Q: What does the starting design look like, and how does it sit on its target?

The target, a DUF5071 domain-containing protein from Bacillales: MVEKTVVYFLELADEQLIIELPALFQLVKENKIMKTPALATRLLRFPNEITPFIFELFESDSEIAMKEWSLDYLVPGLPFFVKIALEDVLQRIAQSPNEEEKLVKLDEKANSVLSDFI

The starting nanobody, numbered sequentially rather than by an antibody scheme: QVQLVESGGGLVQAGGSLRLSCAASGRTFSFDAMAWFRQAPGKEREFVAAVKWSGRTYYADSVKGRFTISRDNAKNTVFLQMNSLKPEDTAVYYCAASQYVRTPGDSVLVVYWGQGTQVTVSS

A model of the two together, with the target as the first chain:
Amino acid sequence: MVEKTVVYFLELADEQLIIELPALFQLVKENKIMKTPALATRLLRFPNEITPFIFELFESDSEIAMKEWSLDYLVPGLPFFVKIALEDVLQRIAQSPNEEEKLVKLDEKANSVLSDFI
Amino acid sequence: QVQLVESGGGLVQAGGSLRLSCAASGRTFSFDAMAWFRQAPGKEREFVAAVKWSGRTYYADSVKGRFTISRDNAKNTVFLQMNSLKPEDTAVYYCAASQYVRTPGDSVLVVYWGQGTQVTVSS
């Protein structure tokens, strides 16, 4: 029996990790996998494959802890064209945060990331 | 099949100007962003300038005030006006374009690159 923890995903072969990205992102969303810097570093090795999940995340109205983790550890390491494509969704958070986003000052974090973007 | 074709490169004196163009051919899409990168011999490819569909522009610090990027959305064409050229601007200039292609369950960011055009600035 294999428990799917952050260590399980960190130790997967690259091909298998890519196949399991939907399950991984769902587990992170459900707070069943720790949001660690090491996980973000692992995921940044596959920027094209993770991009749709990052867009889905930032287009949602919720998942505040996952957005915080992503702004801290994922978004700054994304390739140029991925960052350019994300700019509009991050501007929404920076300029028009919802109540939950404002409570944790996600707008300030988004502004900080955007200021160093290009 | 999308292809980007650069033109306008060449040899120019320091202090001179060049205008680069890059046109998309094949199936026509509305690109989210178009950009110029450059690569000098023995150096890594570096960002020069980008322009989004909306018209918003971005520049590397080394070219601000001297280079101007623009695009013609109707023709899927991007331009780079390069003024006050320096020998340090000598490089192969690459056009790039990106689009976030949304398909149910399989969205992807696609980046297209041109073949490059040589710019040589003599002292």
């Amino acid at each position: 029996m294999v428990e799917k923890t952050v260590v399980y995903f960190l130790e997967l072969a690259d091909e298998q990790l890519i196949i399991e990205l939907p399950a991984l992102f769902q587990l992170v969303k459900e707070n069943k996998i720790m949001k660690t810097p090491a996980l973000a570093t692992r995921l940044l090795r596959f920027p094209n494959e993770i991009t749709p999940f990052i867009f889905e995340l930032f287009e949602s109205d919720s998942e505040i802890a996952m957005k915080e983790w992503s702004l801290d550890y994922l978004v700054p390491g994304l390739p140029f064209f991925v960052k350019i494509a994300l700019e509009d969704v991050l501007q929404r958070i920076a300029q028009s945060p919802n109540e939950e986003e404002k409570l944790v000052k996600l707008d300030e974090k988004a502004n900080s990331v955007l200021s160093d973007f290009i | 099949q999308v292809q980007l074709v650069e033109s306008g490169g060449g040899l120019v004196q320091a202090g001179g100007s060049l205008r680069l163009s890059c046109a998309a051919s094949g199936r026509t899409f509305s690109f989210d962003a178009m950009a110029w990168f450059r690569q000098a011999p023995g150096k890594e490819r570096e960002f020069v300038a980008a322009v989004k569909w909306s018209g918003r522009t971005y520049y590397a610090d080394s070219v601000k005030g001297r280079f101007t990027i623009s695009r013609d959305n109707a023709k899927n064409t991007v331009f780079l006006q390069m003024n006050s050229l320096k020998p340090e601007d000598t490089a192969v200039y690459y056009c790039a374009a990106s689009q976030y292609v949304r398909t149910p369950g399989d969205s992807v960011l696609v980046v297209y690159w041109g073949q490059g055009t040589q710019v040589t600035v003599s002292s």

A: All structures and binding outcomes here are computed predictions, not laboratory measurements. The nanobody covers a mostly helical surface, surrounding target Phe81 with CDR residues and framework Phe37 and Trp113. In CDR2, Lys52 and Arg56 form salt bridges to target Glu87, and Lys52 also pairs with Asp88. In CDR3, Tyr100 rests on target Phe55 and Arg102 pairs with Glu59.

Q: What does S98L do in CDR3?

A: It outperforms the starting design in silico and becomes the parent sequence. Like serine, leucine touches target Phe81, but its larger nonpolar side chain probably suits the ring better. Nearby contacts rearrange, with binder Tyr100 now reaching target Pro52.

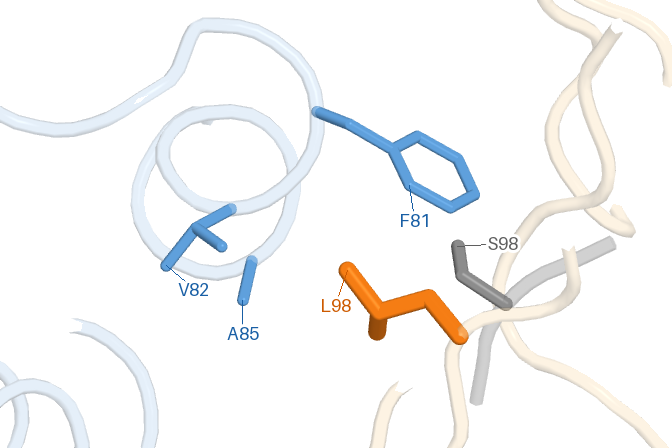
S98L beside target Phe81, Val82 and Ala85, with the old side chain gray, the new one orange and target residues blue. Throughout, dashed lines are the polar contacts of just the one model drawn; the text counts only contacts that most of the models share.

Q: And L98M at the same position?

A: This mutation underperforms the parent sequence in silico, so leucine stays. Methionine reaches beyond target Phe81 to Ile84 and Ala85, but the pose shifts, and binder Tyr58 and Tyr100 lose target Phe80 and Pro52, respectively. That shift may cost more than the extra reach offers.

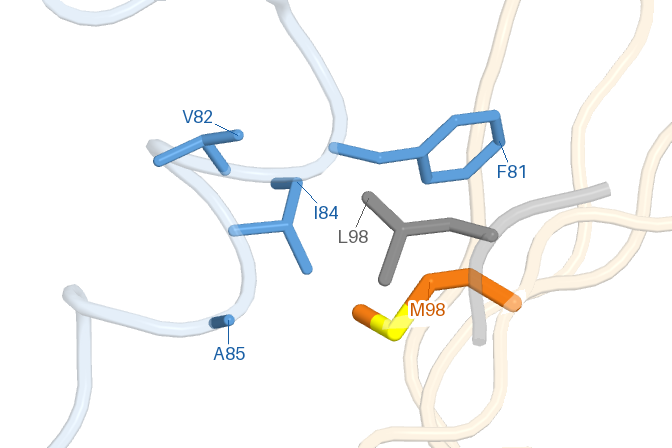
L98M with target Phe81, Val82, Ile84 and Ala85.

Q: How do R56G and Y58V in CDR2 fare together with Y100F?

A: The combination underperforms by a wide margin in silico and is dropped. Gly56 loses the salt bridge to target Glu87. Val58 keeps Phe80 and Ile118 but gives up Ile84 and the hydrogen bond to Glu87, while Phe100 retains Pro52 and Phe55. The CDR2 losses are a plausible cause, though no mutation is isolated.

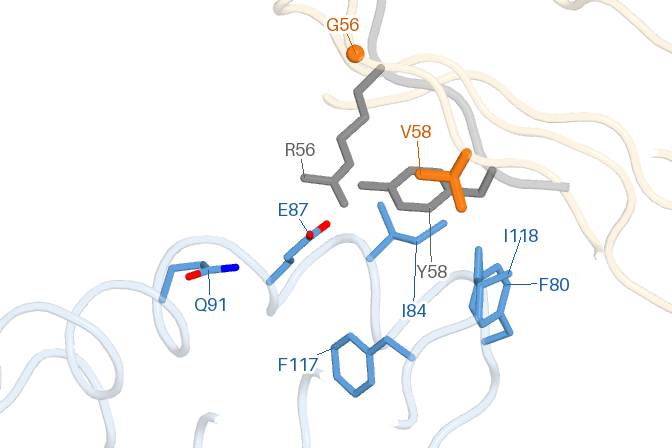
Y58V and R56G with target Phe80, Ile84, Glu87, Gln91, Phe117 and Ile118.

Q: What about A97F in CDR3?

A: In silico it underperforms badly and is set aside. Alanine only grazes target Phe81, and phenylalanine finds no stable contact. Binder Ala33 and Ala50 also lose Phe81, suggesting that the bulk disturbs the surrounding fit.

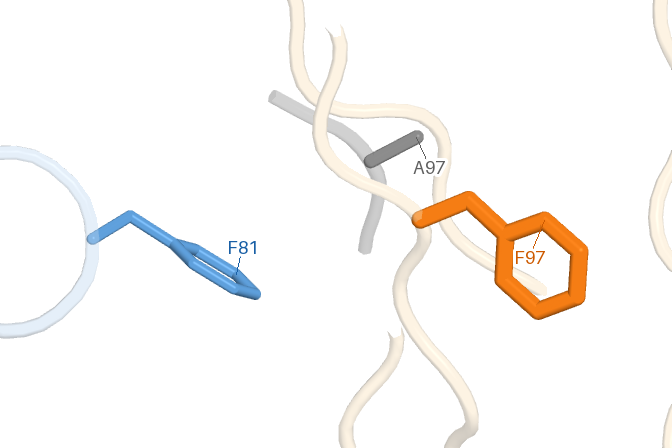
A97F near target Phe81.

Q: What happens with Y100K?

A: It heavily underperforms the parent sequence in silico, so tyrosine remains. Lysine keeps target Phe55 and adds a salt bridge to Glu59, but loses Pro52. An exposed charge pair seems a poor exchange for nonpolar coverage of this patch.

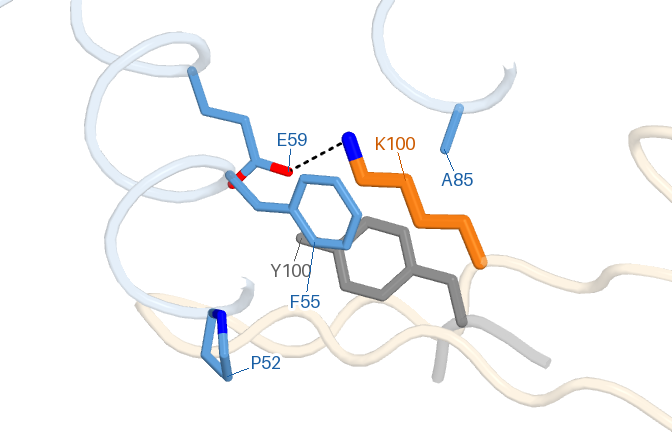
Y100K with target Pro52, Phe55, Glu59 and Ala85.

Q: How does A96M, at the base of CDR3, turn out?

A: It underperforms severely in silico and is discarded. Alanine sits against target Phe81, and there may be no room for methionine. The mutant's placement is too uncertain for its contacts to confirm that.

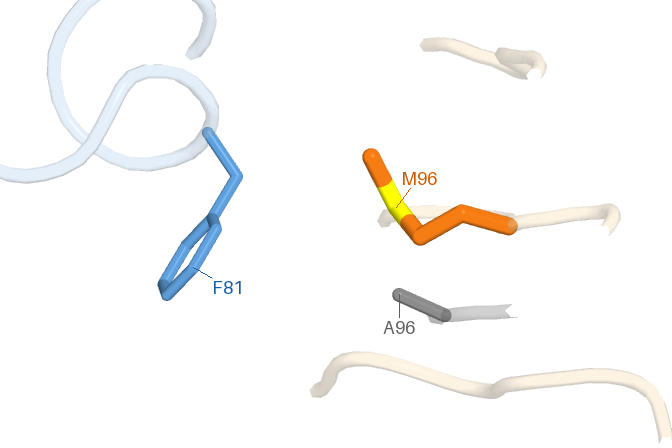
A96M beside target Phe81.

Q: And A50P in CDR2?

A: This one underperforms sharply in silico, so alanine is kept. Proline trades target Phe81 for Phe80 and Ile84, and binder Leu109 moves from target Pro52 to Val82. Proline's rigid ring and missing backbone NH may distort the strand.

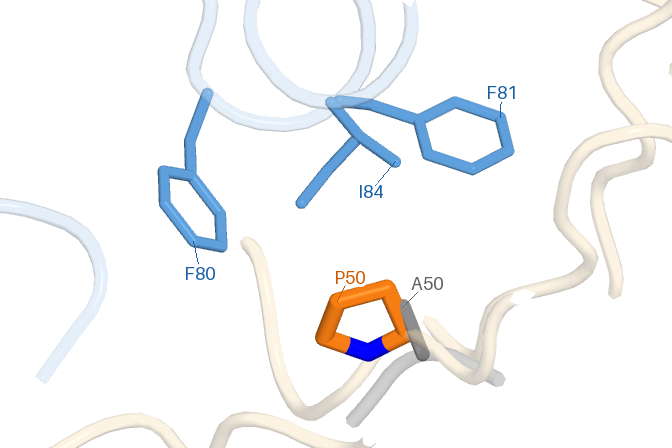
A50P with target Phe80, Phe81 and Ile84.

Q: What comes of S107G in CDR3?

A: It underperforms by a long way in silico, and serine stays. Serine brushes target Pro52 and Glu56, whereas glycine brushes only Pro52. So small a contact change hardly explains the result, though glycine might loosen the loop.

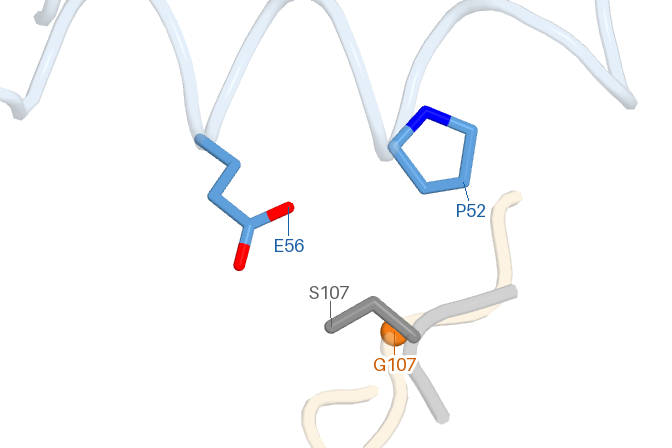
S107G near target Pro52 and Glu56.

Q: What about Y100L, D106T and V111I together in CDR3?

A: The trio outperforms the parent sequence in silico, and all three carry forward. Leu100 keeps target Pro52 and Phe55, Ile111 keeps Phe81, and position 106 has no lasting target contact before or after. Binder Leu98 gains target Ala85, and Ser107 gains a hydrogen bond to Glu56. The loop may sit better, but no single mutation can take the credit.

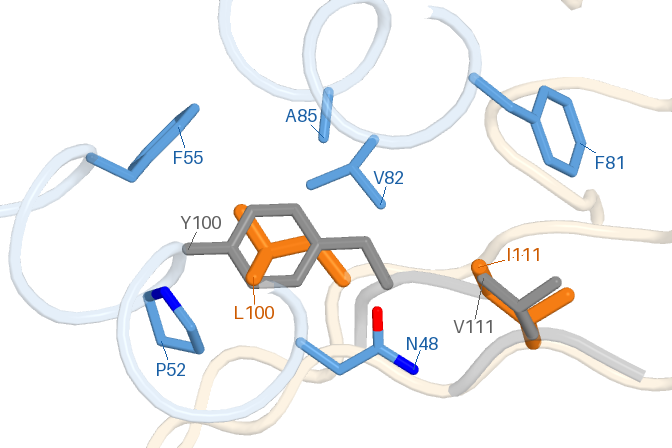
Y100L and V111I with target Asn48, Pro52, Phe55, Phe81, Val82 and Ala85.

Q: How does L100F compare?

A: It outperforms in silico, giving a new parent sequence. Phenylalanine holds target Pro52 and Phe55 and extends to Ala85, so its broad ring probably covers the patch more fully. Binder Gly105 adds a backbone hydrogen bond to target Glu56 and Ile111 reaches Asn48, although Arg102 loses its salt bridge to Glu59.

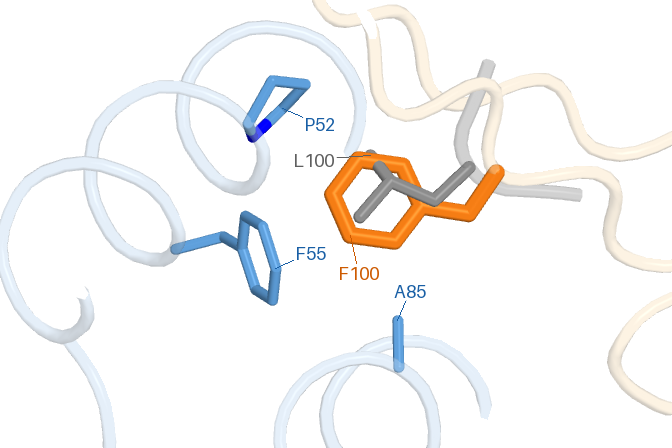
L100F with target Pro52, Phe55 and Ala85.

Q: What does L98M do in this background?

A: It ties with the parent sequence in silico, and leucine is retained. Both side chains touch target Phe81 and Ala85, though binder Ala96 loses Phe81. The contrast with the earlier round suggests that methionine's effect depends on its neighbors.

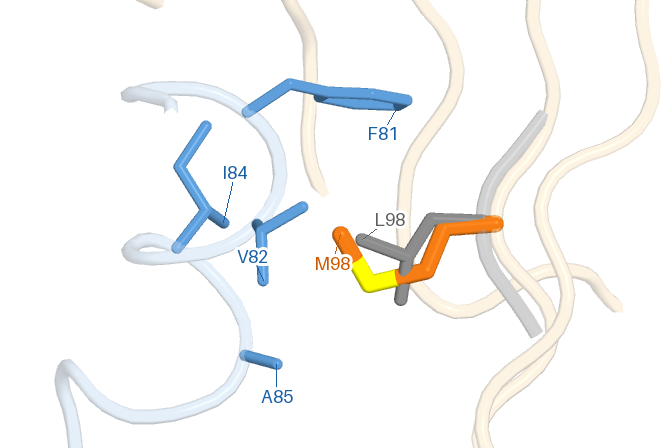
L98M beside target Phe81, Val82, Ile84 and Ala85.

Q: And L98S?

A: It underperforms markedly in silico, so Leu98 stays. Serine keeps target Phe81 but loses Ala85, and binder Phe100 slips off target Pro52. As in the first round, a small polar side chain appears to underfill this space.

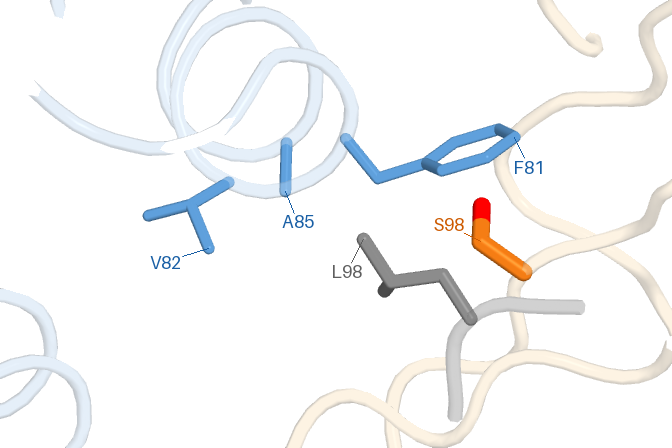
L98S with target Phe81, Val82 and Ala85.

Q: How does V108Y in CDR3 fare?

A: It performs about level with the parent sequence in silico and is not adopted. Valine and tyrosine both just skim target Pro52, so the position seems peripheral.

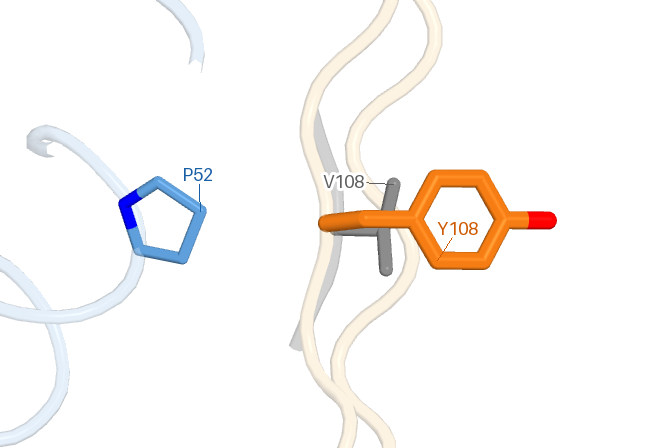
V108Y near target Pro52.

Q: What about R102K?

A: The two are about even in silico, and arginine remains. Either side chain lies against target Phe55, presumably through its long hydrocarbon stem.

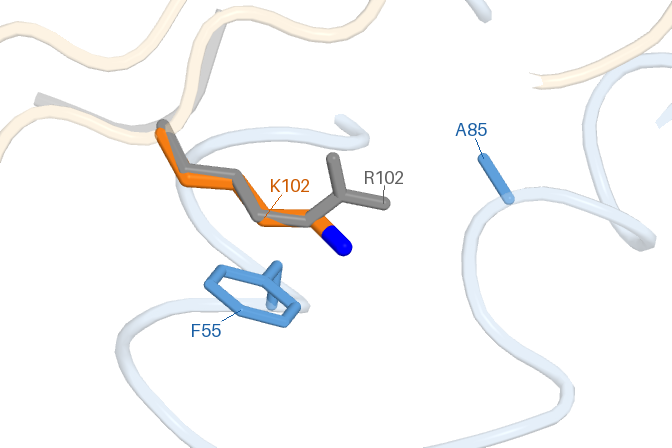
R102K with target Phe55 and Ala85.

Q: And K52G in CDR2?

A: It underperforms steeply in silico, leaving the parent sequence unchanged. Lysine lies along target Ile84 and forms salt bridges to Glu87 and Asp88, all of which glycine loses. Both its length and its charge probably matter.

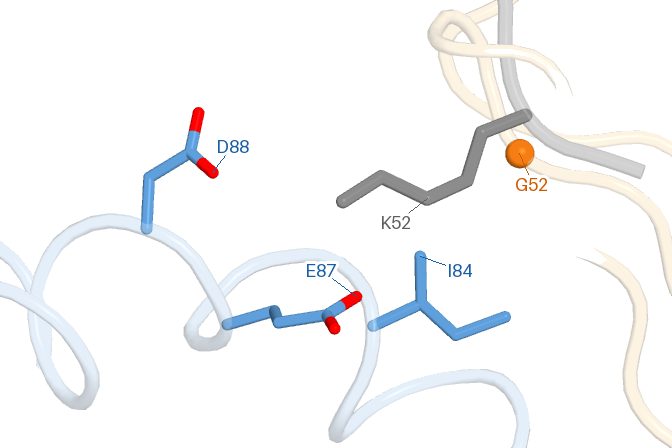
K52G with target Ile84, Glu87 and Asp88.

Q: Which design is best overall?

A: The one from the L100F round, which differs from the start by S98L, Y100F, D106T and V111I. It far outperforms the starting design in silico, with a confidently predicted interface.

Its sequence: QVQLVESGGGLVQAGGSLRLSCAASGRTFSFDAMAWFRQAPGKEREFVAAVKWSGRTYYADSVKGRFTISRDNAKNTVFLQMNSLKPEDTAVYYCAALQFVRTPGTSVLVIYWGQGTQVTVSS

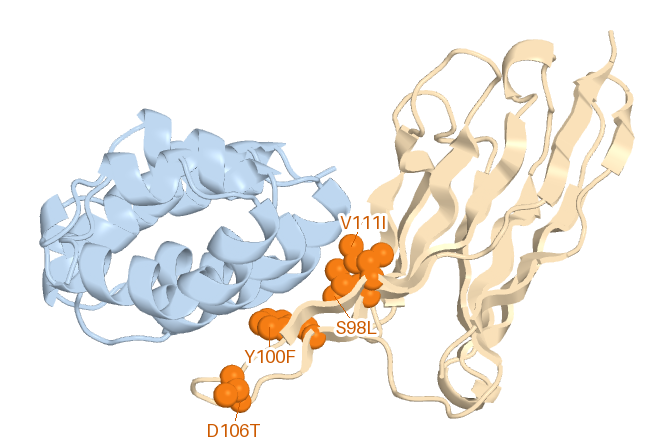
The final complex, with the target pale blue, the binder pale orange and side chains that differ from the start as orange spheres.

Q: What does this target want from a binder?

A: The predictions favor a close nonpolar fit around target Phe81, with alanines at binder positions 50 and 96, leucine at 98 and the framework aromatics alongside. They favor phenylalanine at binder position 100 to span target Pro52, Phe55 and Ala85.

For the polar contacts, they favor binder Lys52 facing target Glu87 and Asp88, and Ser107 beside Glu56. Binder Arg56 and Tyr58 look worth keeping, and Thr106 and Ile111 belong to the best design, but these were only changed in groups. Positions 102 and 108 tolerate the swaps tried.

The predictions argue against bulk at binder positions 96 and 97, proline at 50, serine at 98, lysine at 100 and glycine at 52 or 107.